The starting design is a 119-residue nanobody modelled against the archaeal large ribosomal subunit protein uL23. It meets the target's strands and loops with all three complementarity-determining regions (CDRs) and part of its framework.

Target sequence: MEPYEVLLYSLMTEKAVGMASSENKLTFAVSKIANKEEIATAVEKAYKVKVKGVVTQRTFKGLKKAIVKLDPQFSAEEIASRIGAF

Starting design: QVQLVESGGGLVQPGGSLRLSCAASGFTFSDYDMYWVRQAPGKGPEWLSHMSASGSSAKYTDSVKGRFTISRDNAKNTLYLQMNSLKPDDTAVYYCVAVGQSDNEPFYWGQGTQVTVSS

Modelled complex:
Amino acid sequence: MEPYEVLLYSLMTEKAVGMASSENKLTFAVSKIANKEEIATAVEKAYKVKVKGVVTQRTFKGLKKAIVKLDPQFSAEEIASRIGAF
Amino acid sequence: QVQLVESGGGLVQPGGSLRLSCAASGFTFSDYDMYWVRQAPGKGPEWLSHMSASGSSAKYTDSVKGRFTISRDNAKNTLYLQMNSLKPDDTAVYYCVAVGQSDNEPFYWGQGTQVTVSS
Repeated sequence: MEPYEVLLYSLMTEKAVGMASSENKLTFAVSKIANKEEIATAVEKAYKVKVKGVVTQRTFKGLKKAIVKLDPQFSAEEIASRIGAF
Repeated sequence: QVQLVESGGGLVQPGGSLRLSCAASGFTFSDYDMYWVRQAPGKGPEWLSHMSASGSSAKYTDSVKGRFTISRDNAKNTLYLQMNSLKPDDTAVYYCVAVGQSDNEPFYWGQGTQVTVSS
């Protein structure tokens, strides 16, 4: 799957912004049919990073919340600032 | 149990206005960031607006900026979307979305309210 088919929206809630700086994590709304491996691959391709882990939670209406932890050599906070989502 | 119920949709002429409401229950509303998301037939979801949990920040996508205003009333556990200068392209089902404060909480979505802009 292409990154734009997996990663539907980058979420910038108060918690998500905090996790980017304190836990090196990015938060996305993702396709419900995407598994953790596909989400990790999409993030790595889209942002040129290495992913350490993915946590997903199913939502109503067929979307999932994905929390993606980056390898320490990459900065989630820096990437979040470049995305420009809200 | 968590519940989000949208209301205020309907049929309106181009240039008209509507105010959507989203009533929340079953969780501490003031702890949640809120979004309005719409979905037109045959299209993917469009994330329109974000309201921070504290109410201190409101953001909008370009297609609605200047026409739509998001607000919240934490005393009434209610989120609002004031929609002005409505266009046929605004025709969609409108959903409110609550985003939880922890890694283990999912999104919460309402059932949606239909907005139809047509002469």

Residues are numbered sequentially along each chain, not by an antibody scheme. The binder's CDR3, from Ser102 to Glu105, forms backbone hydrogen bonds with target Gln57 and Lys65, and its Asp103 makes a salt bridge with target Lys25. Binder Tyr35, Trp47 and Phe107 gather around target Leu11, while binder Tyr35, His50, Lys59 and Thr61 rest against target Phe86.

All structures and binding changes here are computed predictions, not measurements. Each mutation is made in the binder and judged against the parent, the best design up to that point.

As a result of His50→Ile, predicted affinity decreases. The CDR2 histidine lies against target Phe86 in the parent, whereas the mutant cannot be placed on the target with confidence. Isoleucine is chemically a reasonable partner for a phenyl ring, so the contacts do not explain the loss.

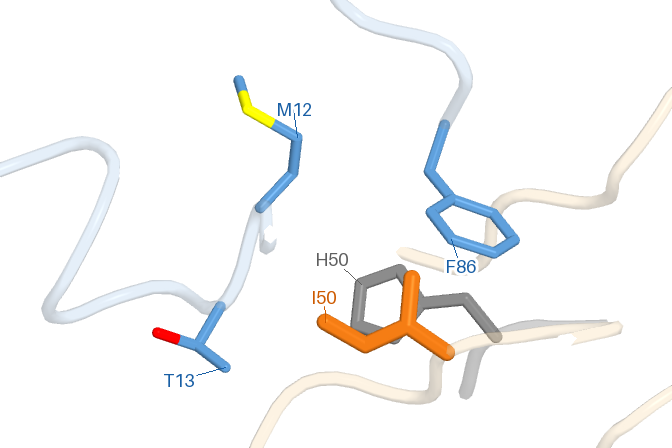
His50→Ile, with the old side chain in gray, the new one in orange, and target Met12, Thr13 and Phe86 in blue. Each close-up shows one of several predicted models, with close polar atoms joined by dashes; a bond that most other predictions lack is treated as absent in the text.

For the binder carrying Ser102→Glu, the modelled association is disfavored relative to the parent. This CDR3 serine forms a backbone hydrogen bond with target Lys65, which glutamate could in principle preserve. The mutant has no reliable pose, leaving open whether added size or charge is responsible.

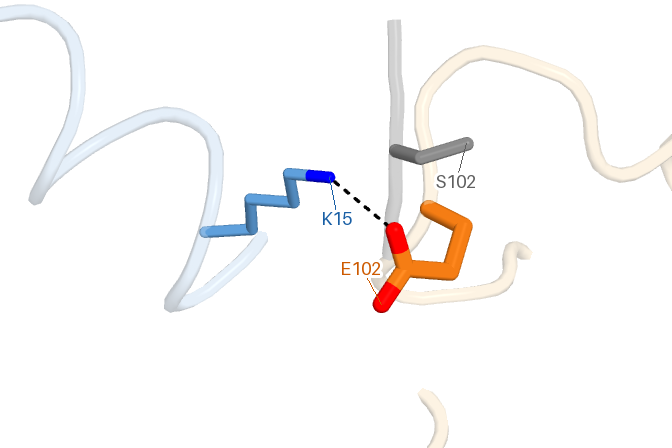
Ser102→Glu, shown with target Lys15.

Under Asp33→Asn, the interface is expected to weaken. The CDR1 aspartate touches target Thr13 and hydrogen-bonds to the backbone of target Glu14, despite that residue's nearby negative charge. Asparagine removes the like-charge pairing, yet the mutant's placement is uncertain. The carboxylate may be worth more as a hydrogen-bond acceptor than it costs in repulsion.

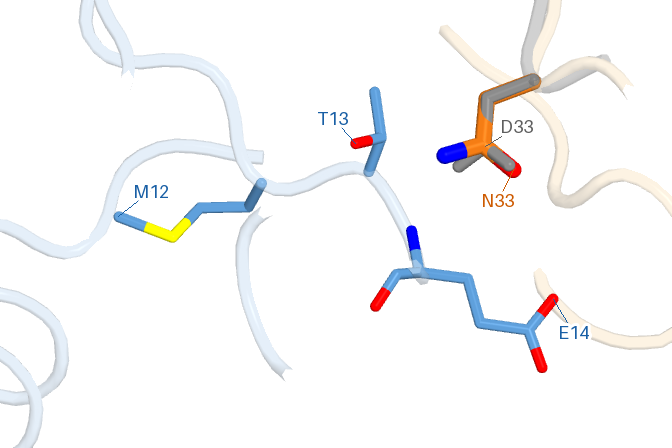
Asp33→Asn laid onto the parent's pose, with target Met12, Thr13 and Glu14.

On this prediction, Val99→Leu would make binding weaker. The valine, early in CDR3, sits against target Thr13, and no dependable arrangement emerges with leucine. Both are hydrophobic, which suggests that the shorter, beta-branched shape fits this spot better.

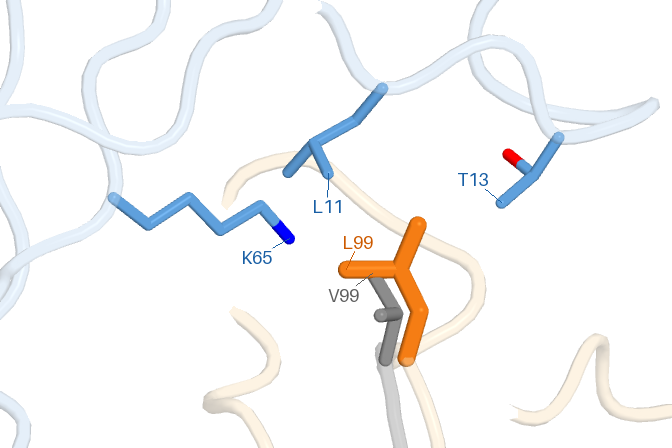
Val99→Leu among target Leu11, Thr13 and Lys65.

For His50→Arg, the computed binding verdict is unfavorable. The histidine's contact with target Phe86 gives way to a complex too uncertain to interpret. A long, positively charged side chain may be hard to accommodate beside that nonpolar ring.

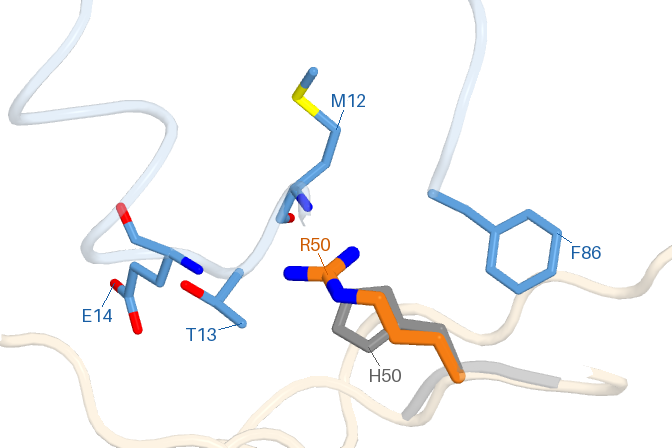
His50→Arg superimposed on the parent's pose, with target Met12, Thr13, Glu14 and Phe86.

With Phe107→Tyr, predicted affinity falls. The CDR3 phenylalanine nestles among target Leu11, Ala29, Thr59, Lys64 and Lys65, but the mutant finds no convincing fit. Tyrosine adds only a hydroxyl, so this enclosed site plausibly lacks the room or the polar partner for it.

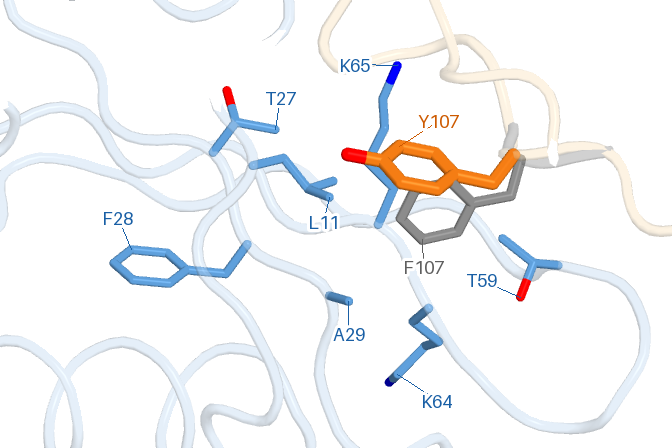
Phe107→Tyr laid onto the parent's pose, with target residues including Leu11, Ala29, Thr59 and Lys65.

The Tyr35→Ile mutant is predicted to associate less favorably than the parent. The CDR1 tyrosine touches target Leu11 and Phe86 and hydrogen-bonds to the latter's backbone. Isoleucine has neither the reach nor the hydroxyl, which may be why the mutant lacks a well-defined binding mode.

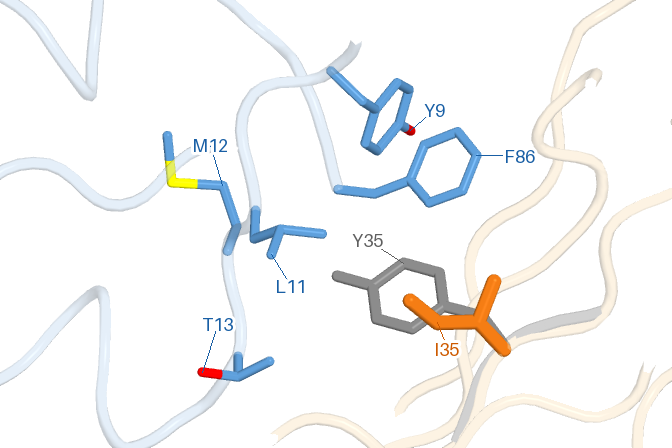
Tyr35→Ile overlaid on the parent's pose, with target Tyr9, Leu11, Met12, Thr13 and Phe86.

Under Glu105→Tyr, the modelled interface becomes weaker. The CDR3 glutamate makes backbone hydrogen bonds with target Gln57 and Lys65, and the mutant's contacts cannot be assigned reliably. Those bonds do not require a particular side chain, so they offer no direct explanation.

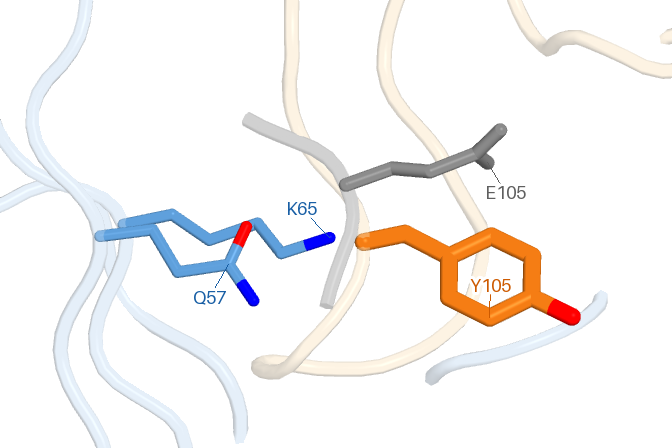
Glu105→Tyr placed on the parent's pose, beside target Gln57 and Lys65.

On this prediction, Phe107→Leu would make binding stronger, and the mutant becomes the parent. Leucine stays against target Ala29 and Lys65, gives up the ring's packing with target Leu11, Thr59 and Lys64, and gains a backbone hydrogen bond to Thr59. Elsewhere, binder His50 acquires a hydrogen bond to the backbone of target Phe86. Taken with the tyrosine result, this suggests that a smaller nonpolar side chain lets CDR3 settle more comfortably, even with less packing.

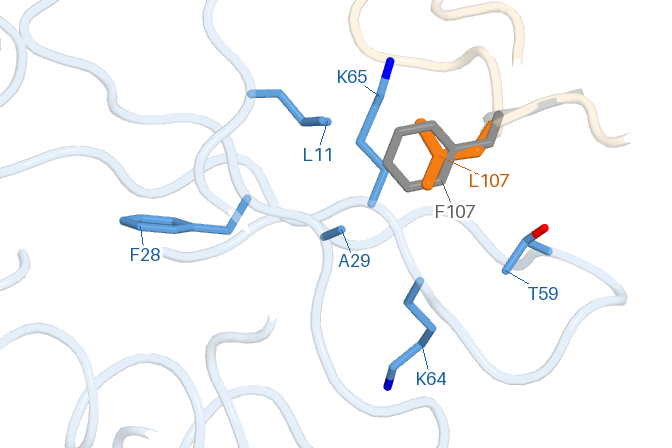
Phe107→Leu among target Leu11, Phe28, Ala29, Thr59, Lys64 and Lys65.

For Ala53→Pro, the predicted binding verdict is strongly favorable, and the mutation is carried forward alongside Leu107. The CDR2 alanine only grazes target Glu14, whereas proline rests against it. The gain comes despite loss of the hydrogen bond between binder His50 and target Phe86. Proline adds nonpolar surface and restricts the backbone, so it may both fill a gap and hold the loop in a suitable shape.

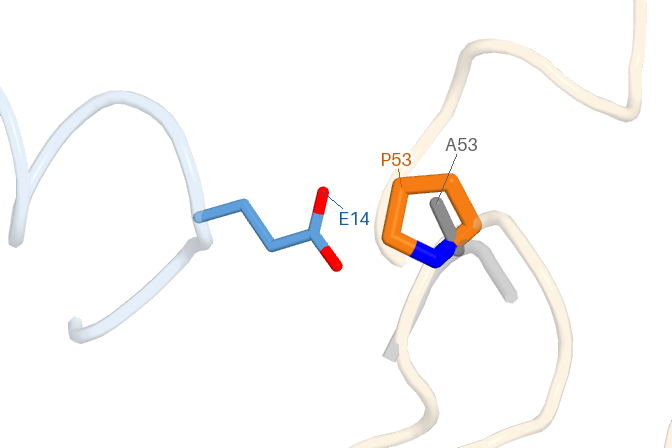
Ala53→Pro next to target Glu14.

As a result of His50→Ile in this new parent, computed affinity increases, and the mutation is kept. Isoleucine lies against target Phe86 just as histidine does. Binder Val99 gains contact with target Leu11, and binder Gly100 gains a backbone hydrogen bond to target Lys65. Against this, binder Asp33 comes near the like charge of target Glu14, and binder Gly110 loses a backbone hydrogen bond to target Lys61. The same mutation is unfavorable in the starting design, so its benefit appears to depend on binder Leu107, Pro53 or both.

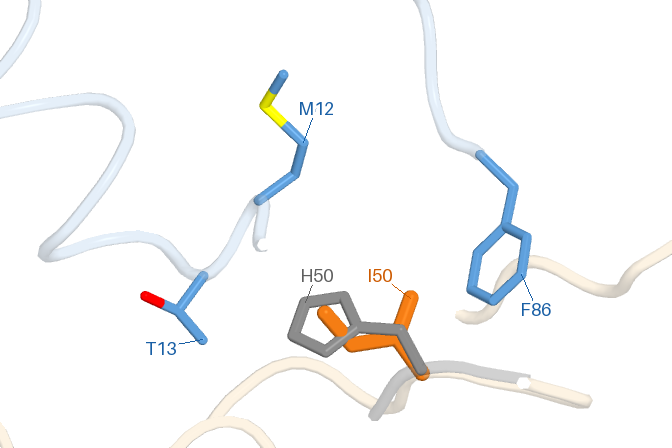
His50→Ile, shown with target Met12, Thr13 and Phe86.

For the binder carrying Ser52→Asn, predicted association is disfavored relative to the parent. Both residues at this CDR2 position merely brush target Glu14, and binder Leu107 even gains packing with target Thr59. The contacts do not account for the decline.

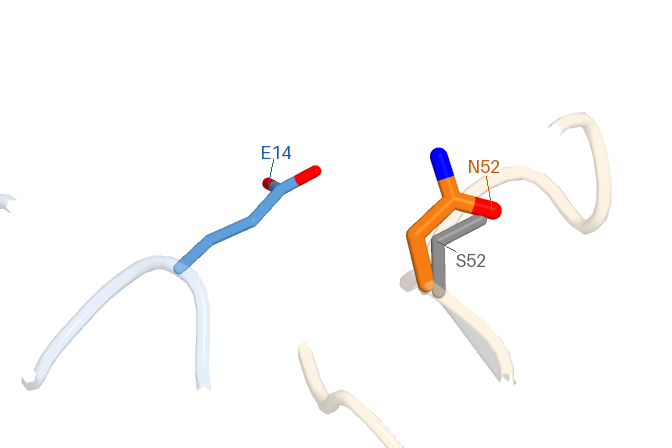
Ser52→Asn near target Glu14.

Under Ser52→Gly, the interface is expected to become weaker. Contact with target Glu14 is marginal before and after. Since both a larger and a smaller residue fare worse, serine may help to shape CDR2, although the contacts themselves give no reason.

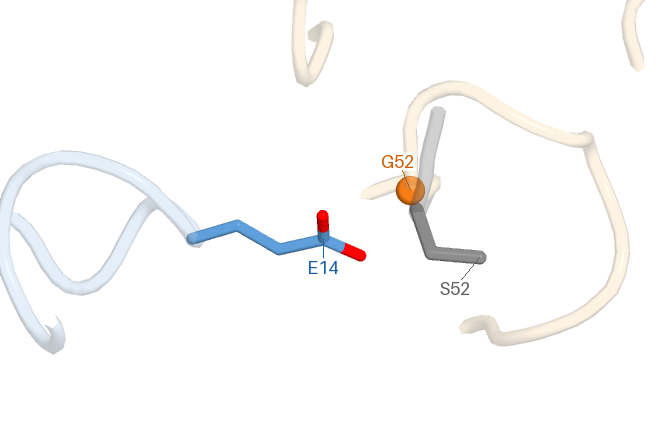
Ser52→Gly, shown with target Glu14.

On this prediction, Asp103→Asn would make binding much weaker. The CDR3 asparagine still rests against target Ile67, but the salt bridge with target Lys25 disappears. Because the two side chains are nearly the same size and shape, the negative charge is the likely source of the aspartate's large contribution.

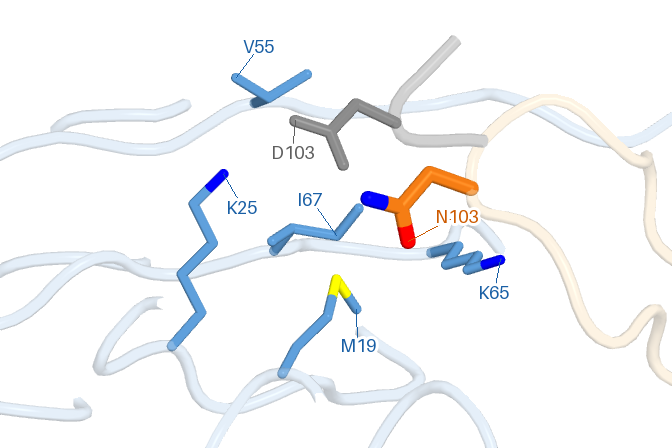
Asp103→Asn among target Met19, Lys25, Val55, Lys65 and Ile67.

For Pro53→Ile, the computed verdict on binding is strongly unfavorable. Proline sits against target Glu14, while the isoleucine mutant has no trustworthy placement. With alanine also well behind proline, the ring's compact shape or backbone restraint probably matters more than hydrophobic bulk.

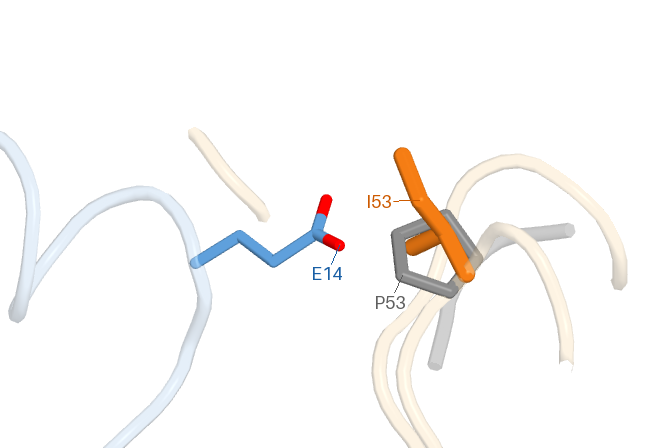
Pro53→Ile beside target Glu14.

As a result of Ser102→Phe, predicted affinity decreases. The backbone hydrogen bond to target Lys65 survives, and the ring finds nothing on the target to rest against. The contacts leave the loss unexplained, but together with the glutamate result it suggests that this part of CDR3 prefers a small residue.

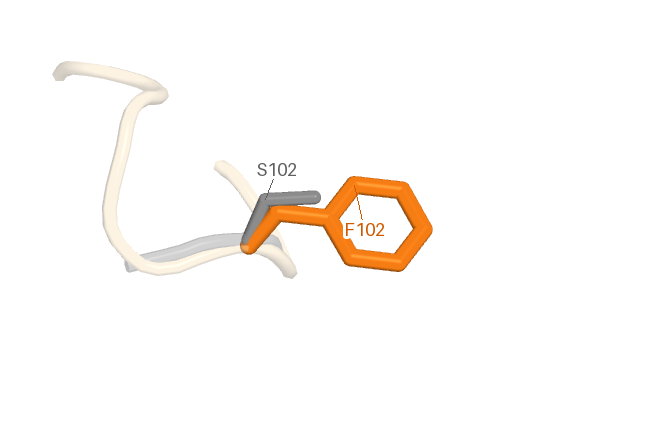
Ser102→Phe, with no target residue near enough to be drawn.

For the binder carrying Asp33→Asn, now made in the improved parent, the modelled association is heavily disfavored. The aspartate still touches target Thr13 and bonds to the backbone of target Glu14, and the mutant again cannot be positioned reliably. A loss in both backgrounds supports the inference that the carboxylate is useful despite the neighboring negative charge.

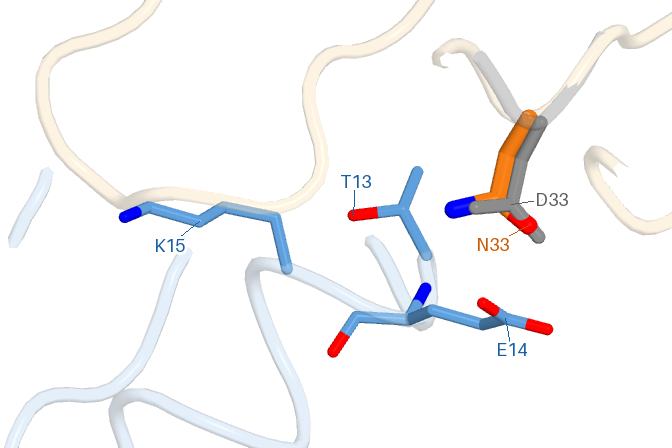
Asp33→Asn laid onto the parent's pose, with target Thr13, Glu14 and Lys15.

Under Ile50→Leu, the interface is predicted to become far weaker. Isoleucine contacts target Phe86, but its isomer leaves the binding mode unresolved. The two share size and hydrophobicity, so the position of the branch probably governs the fit in this parent, either against the target or within the nanobody.

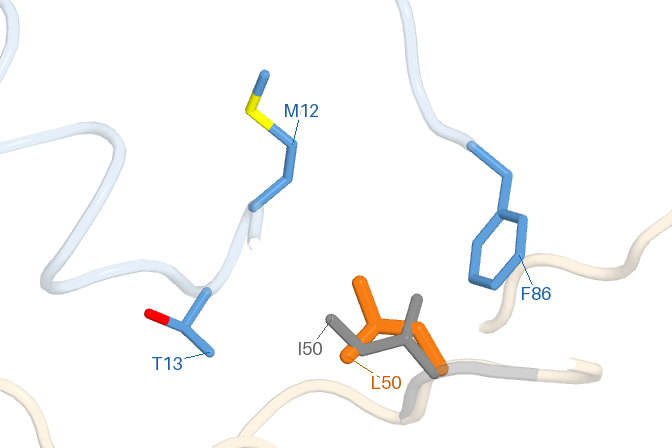
Ile50→Leu superimposed on the parent's pose, with target Met12, Thr13 and Phe86.

On this prediction, Tyr35→Val would weaken binding greatly. In this parent the tyrosine spans target Tyr9, Leu11 and Phe86, and its hydrogen bond goes to the backbone of target Met12. The valine mutant yields no dependable complex. As with isoleucine, a short aliphatic side chain seems unable to replace the ring and hydroxyl, though neither mutant separates their contributions.

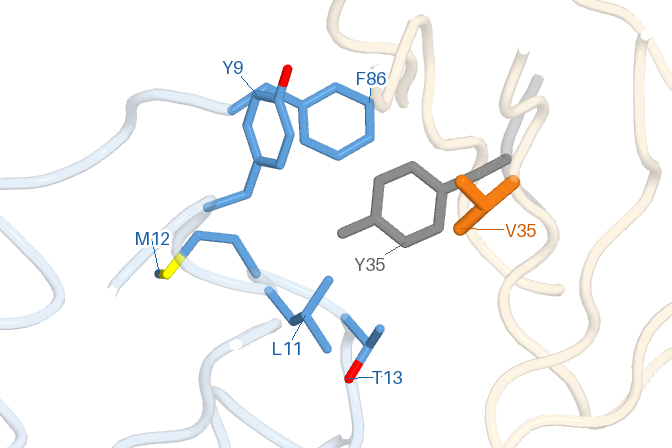
Tyr35→Val among target Tyr9, Leu11, Met12, Thr13 and Phe86.

The best design overall carries Phe107→Leu, Ala53→Pro and His50→Ile. It is predicted to bind far better than the starting design, and its interface is modelled with confidence.

Final design: QVQLVESGGGLVQPGGSLRLSCAASGFTFSDYDMYWVRQAPGKGPEWLSIMSPSGSSAKYTDSVKGRFTISRDNAKNTLYLQMNSLKPDDTAVYYCVAVGQSDNEPLYWGQGTQVTVSS

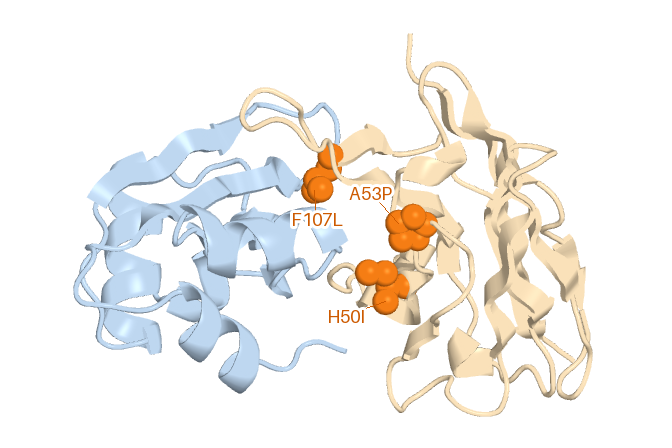
The whole final complex, with the target in pale blue, the binder in pale orange and the side chains that differ from the start as orange spheres.

The predictions favor a binder that covers the nonpolar surface formed by target Tyr9, Leu11 and Phe86 and anchors itself with a few polar contacts. Binder Tyr35 reaches all three residues and adds a hydrogen bond, supported by binder Val99 and Ile50. Framework residues Pro45, Trp47, Thr61 and Trp109 also touch the target, but their preferences are untested. Two binder aspartates are favored over asparagine: Asp103, paired with target Lys25, and Asp33, bonded to the backbone of target Glu14. Backbone hydrogen bonds tie CDR3 to target Lys65.

The predicted gains come from closely fitted nonpolar side chains on the binder: leucine at 107 against target Lys65, proline at 53 against target Glu14 and, once those are present, isoleucine at 50 against target Phe86. Serine remains preferred at binder positions 52 and 102. The predictions argue against neutralizing either aspartate, shortening Tyr35 to an aliphatic residue, or placing tyrosine at 105 or 107, isoleucine at 53 or arginine at 50. Even a conservative change to leucine is disfavored at 50 and 99, which suggests that this target selects for side-chain shape as well as hydrophobicity.